Engineer: The target is a putative tail protein from a viral metagenome.
Target sequence: MNFSKYINLLYKNLGRDFNGVDCFGLLYLIFREERNIVLPDYTELKYSKEWYKHQENHIINNINDSWIRVSKPYKTYDAIIFYNFGRVSSFIANHIGMYIGDNKFIHIMENTTSRVNNLDSYWVSKLYGTIRYKEVS
Starting nanobody, the first reference: QVQLVESGGGLVQPGRSLRLSCAASGYTFSDDLLAWYRQAPGKQRELVASIGPLGLTDYADSVKGRFTISRDNGKNTVYLQMNSLKPEDTAVYYCNVPLFGYWGQGTQVTVSS

Predicted starting complex, target first:
Amino acid sequence: MNFSKYINLLYKNLGRDFNGVDCFGLLYLIFREERNIVLPDYTELKYSKEWYKHQENHIINNINDSWIRVSKPYKTYDAIIFYNFGRVSSFIANHIGMYIGDNKFIHIMENTTSRVNNLDSYWVSKLYGTIRYKEVS
Amino acid sequence: QVQLVESGGGLVQPGRSLRLSCAASGYTFSDDLLAWYRQAPGKQRELVASIGPLGLTDYADSVKGRFTISRDNGKNTVYLQMNSLKPEDTAVYYCNVPLFGYWGQGTQVTVSS
Repeated sequence: MNFSKYINLLYKNLGRDFNGVDCFGLLYLIFREERNIVLPDYTELKYSKEWYKHQENHIINNINDSWIRVSKPYKTYDAIIFYNFGRVSSFIANHIGMYIGDNKFIHIMENTTSRVNNLDSYWVSKLYGTIRYKEVS
Repeated sequence: QVQLVESGGGLVQPGRSLRLSCAASGYTFSDDLLAWYRQAPGKQRELVASIGPLGLTDYADSVKGRFTISRDNGKNTVYLQMNSLKPEDTAVYYCNVPLFGYWGQGTQVTVSS
């Protein structure tokens, strides 16, 4: 599986295509392009500068209907959720990326481009949890 | 279905210790964040401690140095060791899996002379 076309995409708040993505938008784009799956859209999580104070359960509630929680070993397309990215005083799931194999994940931060990082001790220390999209069985 | 069951609460004198346990069924602790919360009468529920999959811990300022969270994934259990207990620690204590909003029933801790 080659994810090179998803690297170096521009950050765009509420972006859902190759012209720009936000952190969830990157997963949305990859699922649509590689899996033919249109994920439920969580755009309202990005409408307020203080969204993280009001949204910790909203992400989980919307995801739980379509996703299962998983532990290692991870699979390609698993969503990796991180907490307290930035300086917040409470547990807020405020960043999301996608596992792409070989202990690596792809993600994008505000004011940057999409990139791949190793799921090393730094990133694991911020791990909120990992979820997998339900397939029709 | 997922069930979290806390135990180890009780009535103790100030300065004493208690160890809380939370056992899970229908859910396996592994690569997830786990937390303890508490709620005193008439107050909002507050975060007490958290522990990540690599054992990295964080604590509310009011309990730092006195409380220790730990996890034993092999026993599917998370613990809260509470030392030097004070009357203001009196609350119902809940274990929690934040990602999925799972909560236990709670265990009462009362610190009173």
Every structure and every outcome discussed here is computed by a prediction model; no assay has measured any of it. The first mutant carries two edits, L33A in CDR1 and P53V in CDR2. How does it fare?

Analyst: It ranks far better than the start and becomes the reference. The starting nanobody has no confident pose, so there are no old contacts to compare. In the mutant, A33 sits against the target's Y83 and F91 and shares a backbone-to-backbone H-bond with its Y128, while V53 rests on the target's V124 and L127. A small residue beside aromatics and a greasy one beside greasy neighbors plausibly suit this surface, but the two edits can't be separated.

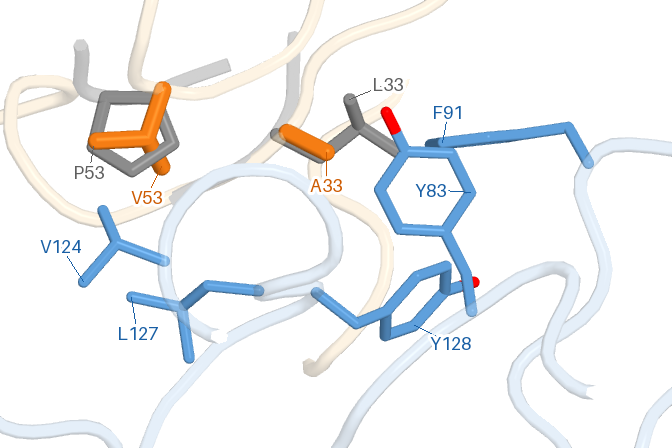
Close-up of L33A and P53V, with old side chains in gray, new ones in orange and the target's Y83, F91, V124, L127 and Y128 in blue. Throughout, dashed lines are the polar contacts of just the one model drawn; some don't hold up in repeat predictions, and the text doesn't count them.

Engineer: Next is D31W, also in CDR1. What does the tryptophan do?

Analyst: The mutant outperforms the reference in silico and replaces it. D31 touched the target's S71, and its side chain H-bonded to the backbone of K72. W31 gives that up and lies against the target's K72 and V124 instead. The likely gain is a broad aromatic surface where a small acid had been. The binder's Y102 also picks up contact with the target's R69.

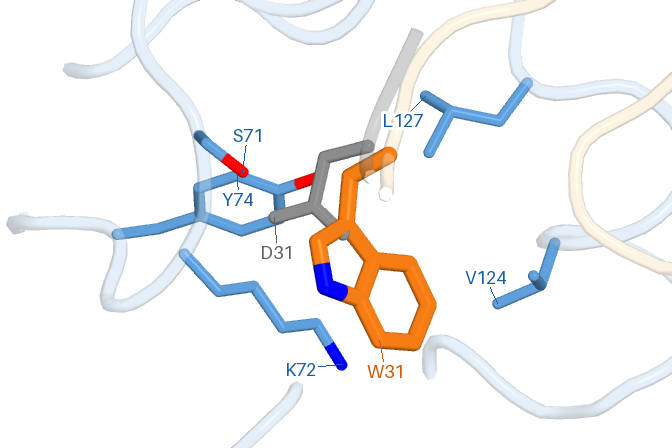
Close-up of D31W with the target's S71, K72, Y74, V124 and L127.

Engineer: A35L puts a larger side chain deeper in CDR1. Better or worse?

Analyst: Far worse; the reference stands. Both A35 and L35 touch the target's F91, so the direct contact survives. The damage shows next door, where the binder's A33 loses Y83 and its backbone H-bond with Y128, and L99 loses its backbone H-bond to R69. Leucine's extra bulk probably disturbs how the neighboring residues settle.

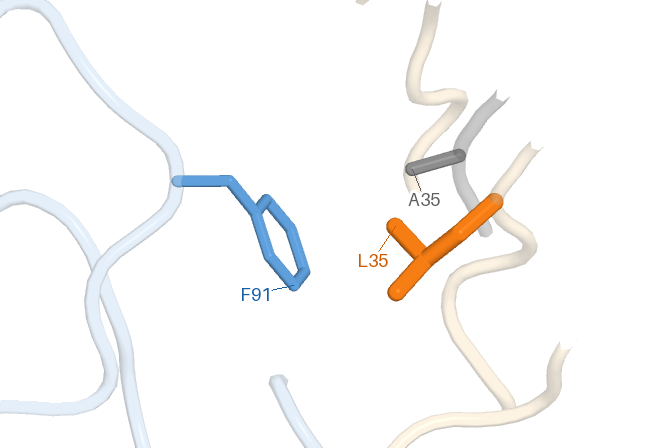
Close-up of A35L with the target's F91.

Engineer: The next mutant takes W31 back to aspartate and adds P98V in CDR3. What happens with W31D and P98V together?

Analyst: This mutant is a far poorer predicted binder, so it is set aside. D31 recovers its S71 contact and the H-bond to the backbone of K72, but the tryptophan's hold on V124 is gone. V98 keeps the target's Y128 yet loses F91 and the backbone H-bond that P98 made to R69. W31D alone would simply restore the previous reference, which trailed by less than this, so P98V probably adds to the loss.

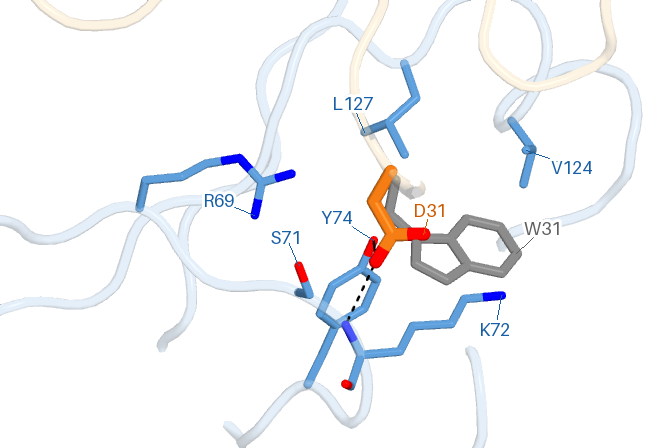
Close-up of W31D with the target's R69, S71, K72, Y74, V124 and L127.

Engineer: Now two CDR3 edits, L99F and Y102F. Does the interface take them?

Analyst: No, the pair is predicted to destabilize the complex strongly, and no confident pose remains. In the reference, L99 nestles against the target's I81, Y128 and G129 and makes a backbone H-bond to R69, while Y102 also touches R69. Phenylalanine is larger than leucine and may not fit at 99, though the edits weren't tried apart.

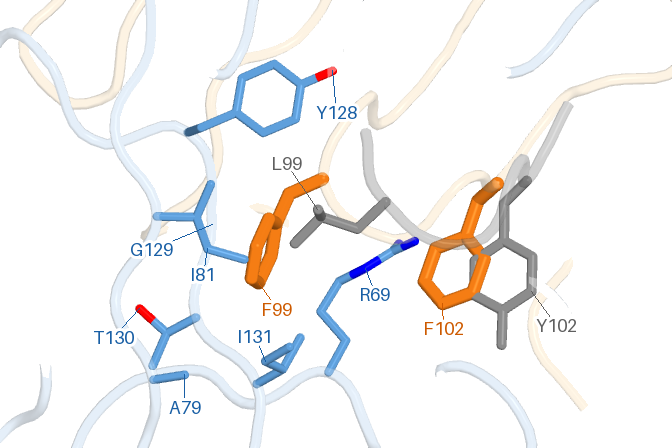
Close-up of L99F and Y102F, laid onto the earlier design's pose, with the target's R69, A79, I81, Y128, G129, T130 and I131.

Engineer: Y27T in CDR1 and Y102N in CDR3 both trade tyrosine for something smaller and polar. What is the verdict?

Analyst: The mutant ranks better and becomes the reference. Y27 lay on the target's R69 and V70, with a side-chain H-bond to the backbone of V70; T27 H-bonds to R69 instead. N102 has no steady target contact, where Y102 had touched R69. Nearby, T28 gains a backbone H-bond to R69 and L99 reaches I131, but L99 loses its own backbone H-bond to R69 and F100 lets go of I63 and W67. With gains and losses this mixed, the contacts don't say which edit helps.

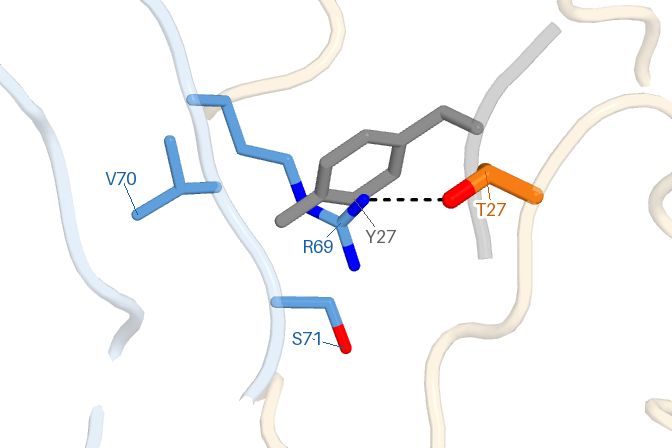
Close-up of Y27T with the target's R69, V70 and S71.

Engineer: On this new reference, two CDR1 edits: W31V and A35I. How do they do?

Analyst: They underperform by a wide margin in silico, and the confident pose disappears. W31 had been covering the target's K72, V124 and L127, and A35 had been touching F91. Valine offers much less surface than tryptophan, and isoleucine, like the leucine tried before it, is bulkier than alanine. Either change could be to blame.

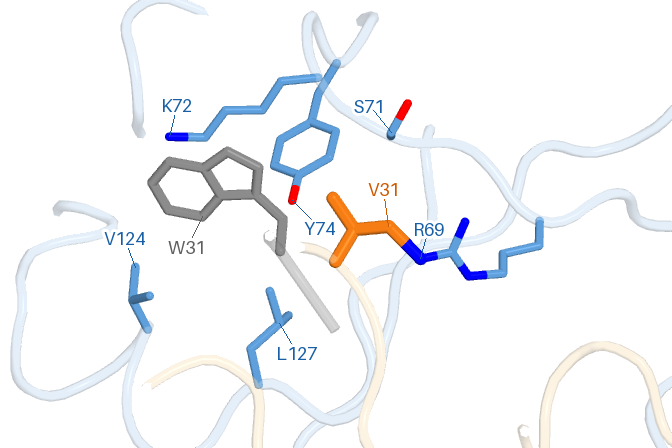
Close-up of W31V with the target's R69, S71, K72, Y74, V124 and L127.

Engineer: A33Y, alone, turns the small CDR1 residue into a large aromatic one. Does that pay off?

Analyst: It ranks far worse, and the reference holds. Oddly, Y33 keeps every listed contact of A33: the target's Y83, F91 and Y128, plus the backbone-to-backbone H-bond with Y128. The contacts therefore don't explain the drop. Crowding by the larger ring is possible, but only a guess.

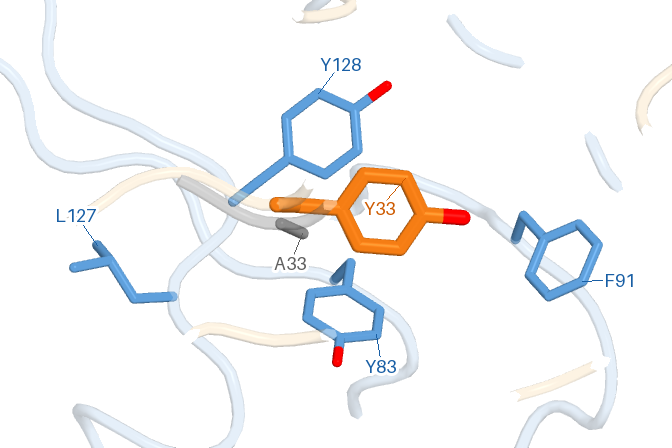
Close-up of A33Y with the target's Y83, F91, L127 and Y128.

Engineer: F29L in CDR1 comes with P98R in CDR3. What is the result?

Analyst: A far poorer predicted binder, with no confident pose left. F29 only grazed the target's R69, whereas P98 sat firmly on F91 and Y128. A long, charged arginine seems a poor stand-in for a compact proline there, but this mutant alone can't assign the blame.

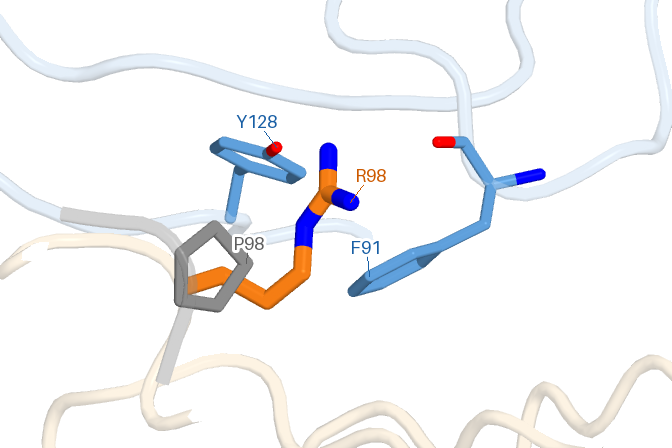
Close-up of P98R, laid onto the earlier design's pose, with the target's F91 and Y128.

Engineer: F29N and D32Q, both in CDR1?

Analyst: The complex is predicted to be strongly destabilized, again without a confident pose. D32 forms a salt bridge with the target's R69, and glutamine, being neutral, cannot. That is the more obvious loss, since F29 has only a marginal contact with R69, but the edits remain unseparated.

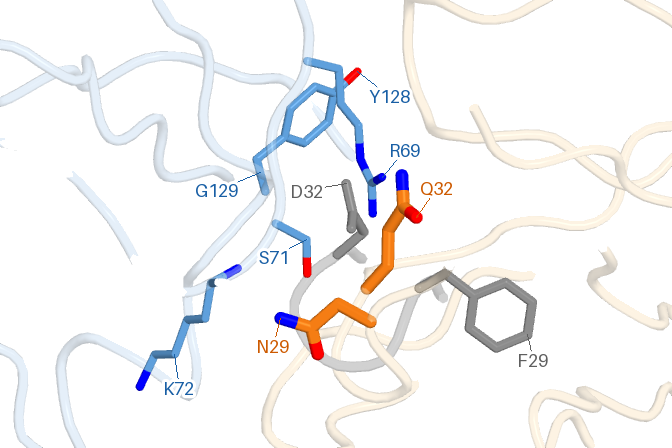
Close-up of D32Q and F29N, laid onto the earlier design's pose, with the target's R69, S71, K72, Y128 and G129.

Engineer: L54Y in CDR2 and L99N in CDR3 replace two leucines. Can the interface spare them?

Analyst: Apparently not: the mutant ranks far worse and loses its confident pose. L54 rests on the target's S121, V124 and S125, and L99 on R69, I81, Y128, G129 and I131. Asparagine is polar, so it likely suits L99's largely greasy surroundings badly. What L54Y contributes is unclear.

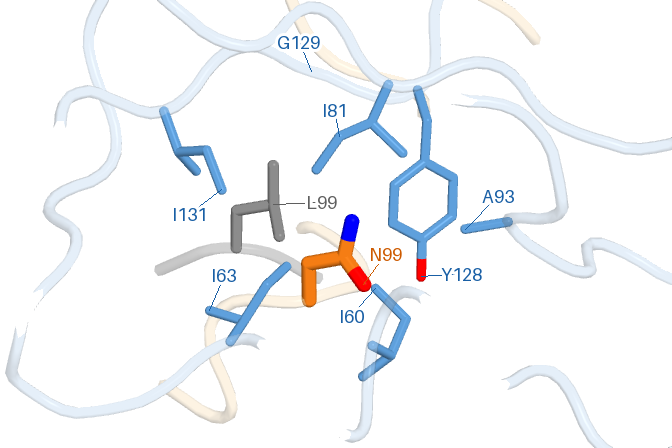
Close-up of L99N, laid onto the earlier design's pose, with the target's I60, I63, I81, A93, Y128, G129 and I131.

Engineer: D32Y and P98I, in CDR1 and CDR3?

Analyst: Far worse in the ranking, with no confident pose. Tyrosine carries no negative charge to keep D32's salt bridge with the target's R69, and isoleucine takes the place of the proline that met F91 and Y128. The lost charge is a plausible cause, but P98I could matter as much.

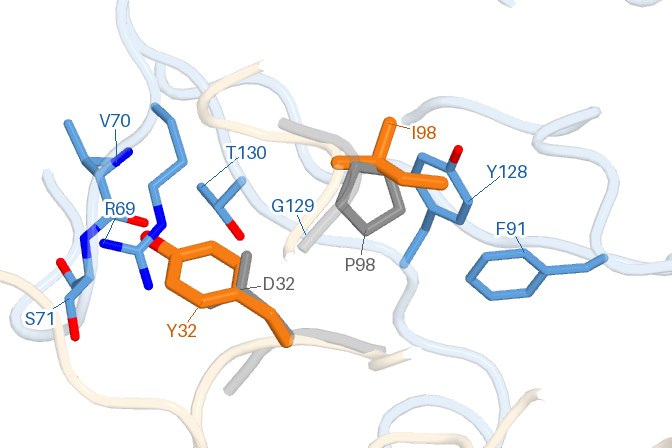
Close-up of P98I and D32Y, laid onto the earlier design's pose, with the target's R69, V70, S71, F91, Y128, G129 and T130.

Engineer: L56I is a subtle edit in CDR2. Does it register?

Analyst: Hardly; it ranks level with the reference, which stays in place. L56 only brushes the target's Y83 and S125, and I56 only brushes S125. Swapping similar greasy side chains at the margin of the interface would be expected to change little.

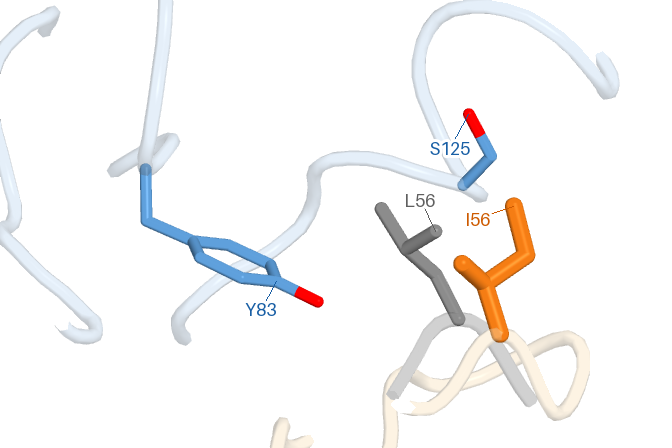
Close-up of L56I with the target's Y83 and S125.

Engineer: Two aromatics go into CDR3: P98Y and F100W. Do they help?

Analyst: They make a poorer predicted binder, though a pose survives. Y98 shifts to the target's R69, abandoning F91 and Y128. F100 had covered R69, while W100 merely skims I60 and N64. The binder's L99 also loses R69 and I81. The larger side chains may be pushing CDR3 out of place, but the share of each edit is unknown.

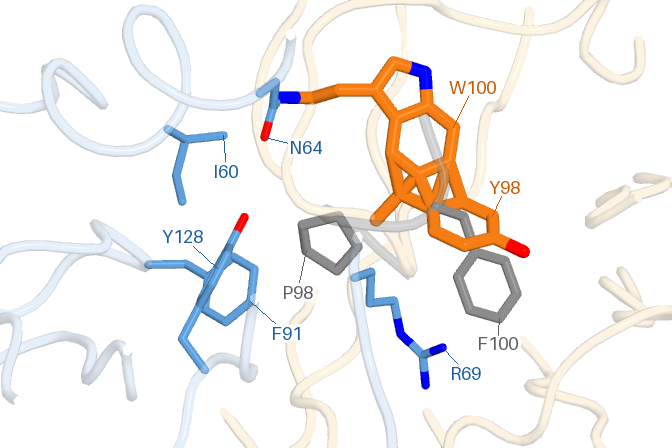
Close-up of P98Y and F100W with the target's I60, N64, R69, F91 and Y128.

Engineer: F29L returns, now with S50A in CDR2. Any difference?

Analyst: None to speak of; the mutant ranks about the same and the reference remains. L29 grazes the target's R69 just as F29 did, and A50 still touches F91 as S50 did. This also bears on the earlier F29L and P98R mutant: unless S50A masks a cost, F29L is tolerated, which points to P98R as the harmful edit.

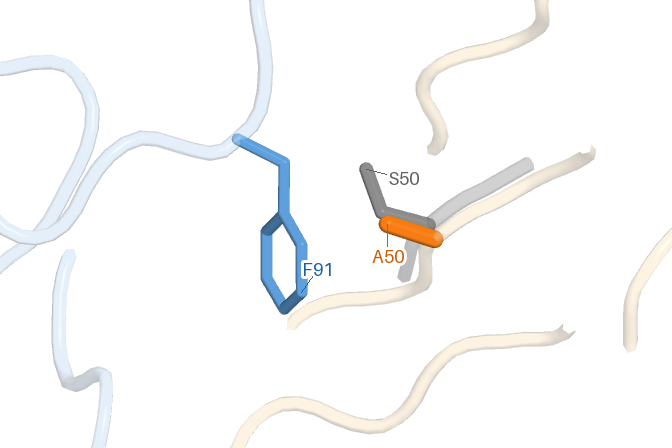
Close-up of S50A with the target's F91.

Engineer: D32E keeps the acid in CDR1, and L54Y comes back in CDR2. Does this pairing work?

Analyst: It ranks far worse, with no confident pose. Glutamate keeps the negative charge but is longer than aspartate, so it may not meet the target's R69 in the same way. L54Y also replaces the leucine resting on S121, V124 and S125, and either edit could be responsible.

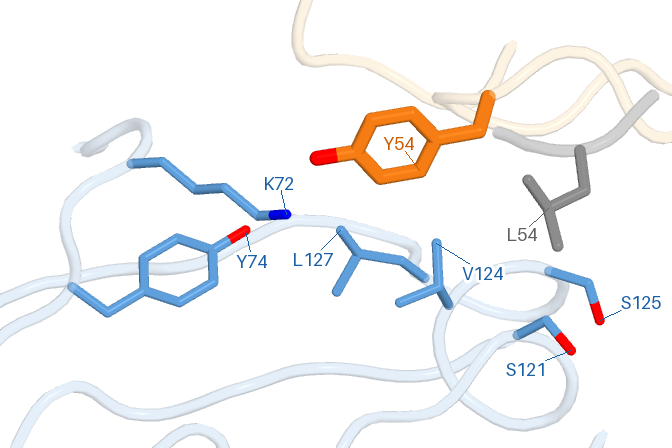
Close-up of L54Y with the target's K72, Y74, S121, V124, S125 and L127.

Engineer: Which design ends up on top?

Analyst: The Y27T and Y102N mutant, which also carries L33A, P53V and D31W. It ranks far better than the start, with a confident predicted interface.
Final sequence: QVQLVESGGGLVQPGRSLRLSCAASGTTFSWDALAWYRQAPGKQRELVASIGVLGLTDYADSVKGRFTISRDNGKNTVYLQMNSLKPEDTAVYYCNVPLFGNWGQGTQVTVSS

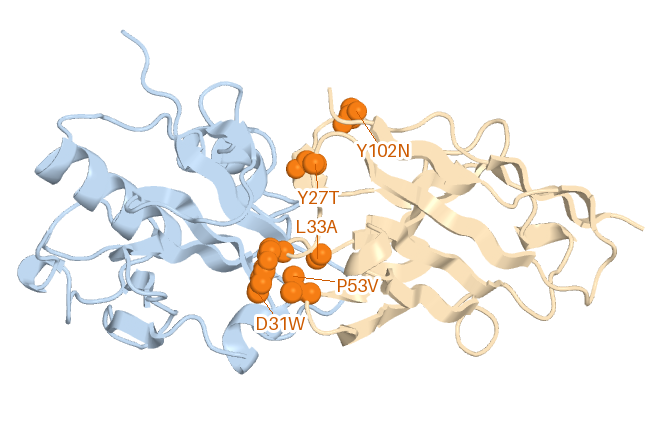
The whole final complex, with the target in pale blue, the binder in pale orange and the side chains that differ from the start as orange spheres.

Engineer: So what does this target want from a binder?

Analyst: In CDR1, the predictions favor small residues at 33 and 35, near the target's F91: A33Y and A35L each fail alone. They favor tryptophan at 31, over K72, V124 and L127; aspartate there is weaker, and valine fails in company with A35I. They also favor aspartate at 32, facing R69. Glutamine, tyrosine and even glutamate fail there, though always alongside another edit.

In CDR2, V53 and L54 supply greasy contact around V124. L54Y fails twice, each time with a partner, so the case for leucine is suggestive.

In CDR3, the predictions favor proline at 98, against F91 and Y128, and leucine at 99, reaching I81 and I131. Valine, arginine, isoleucine and tyrosine at 98 all come with losses, as do phenylalanine and asparagine at 99. Every one of those had a partner edit, but the pattern is consistent.

Mild swaps at 29, 50 and 56 look tolerable. What to avoid is added bulk beside F91, lost charge opposite R69, and polar replacements for the buried leucine at 99.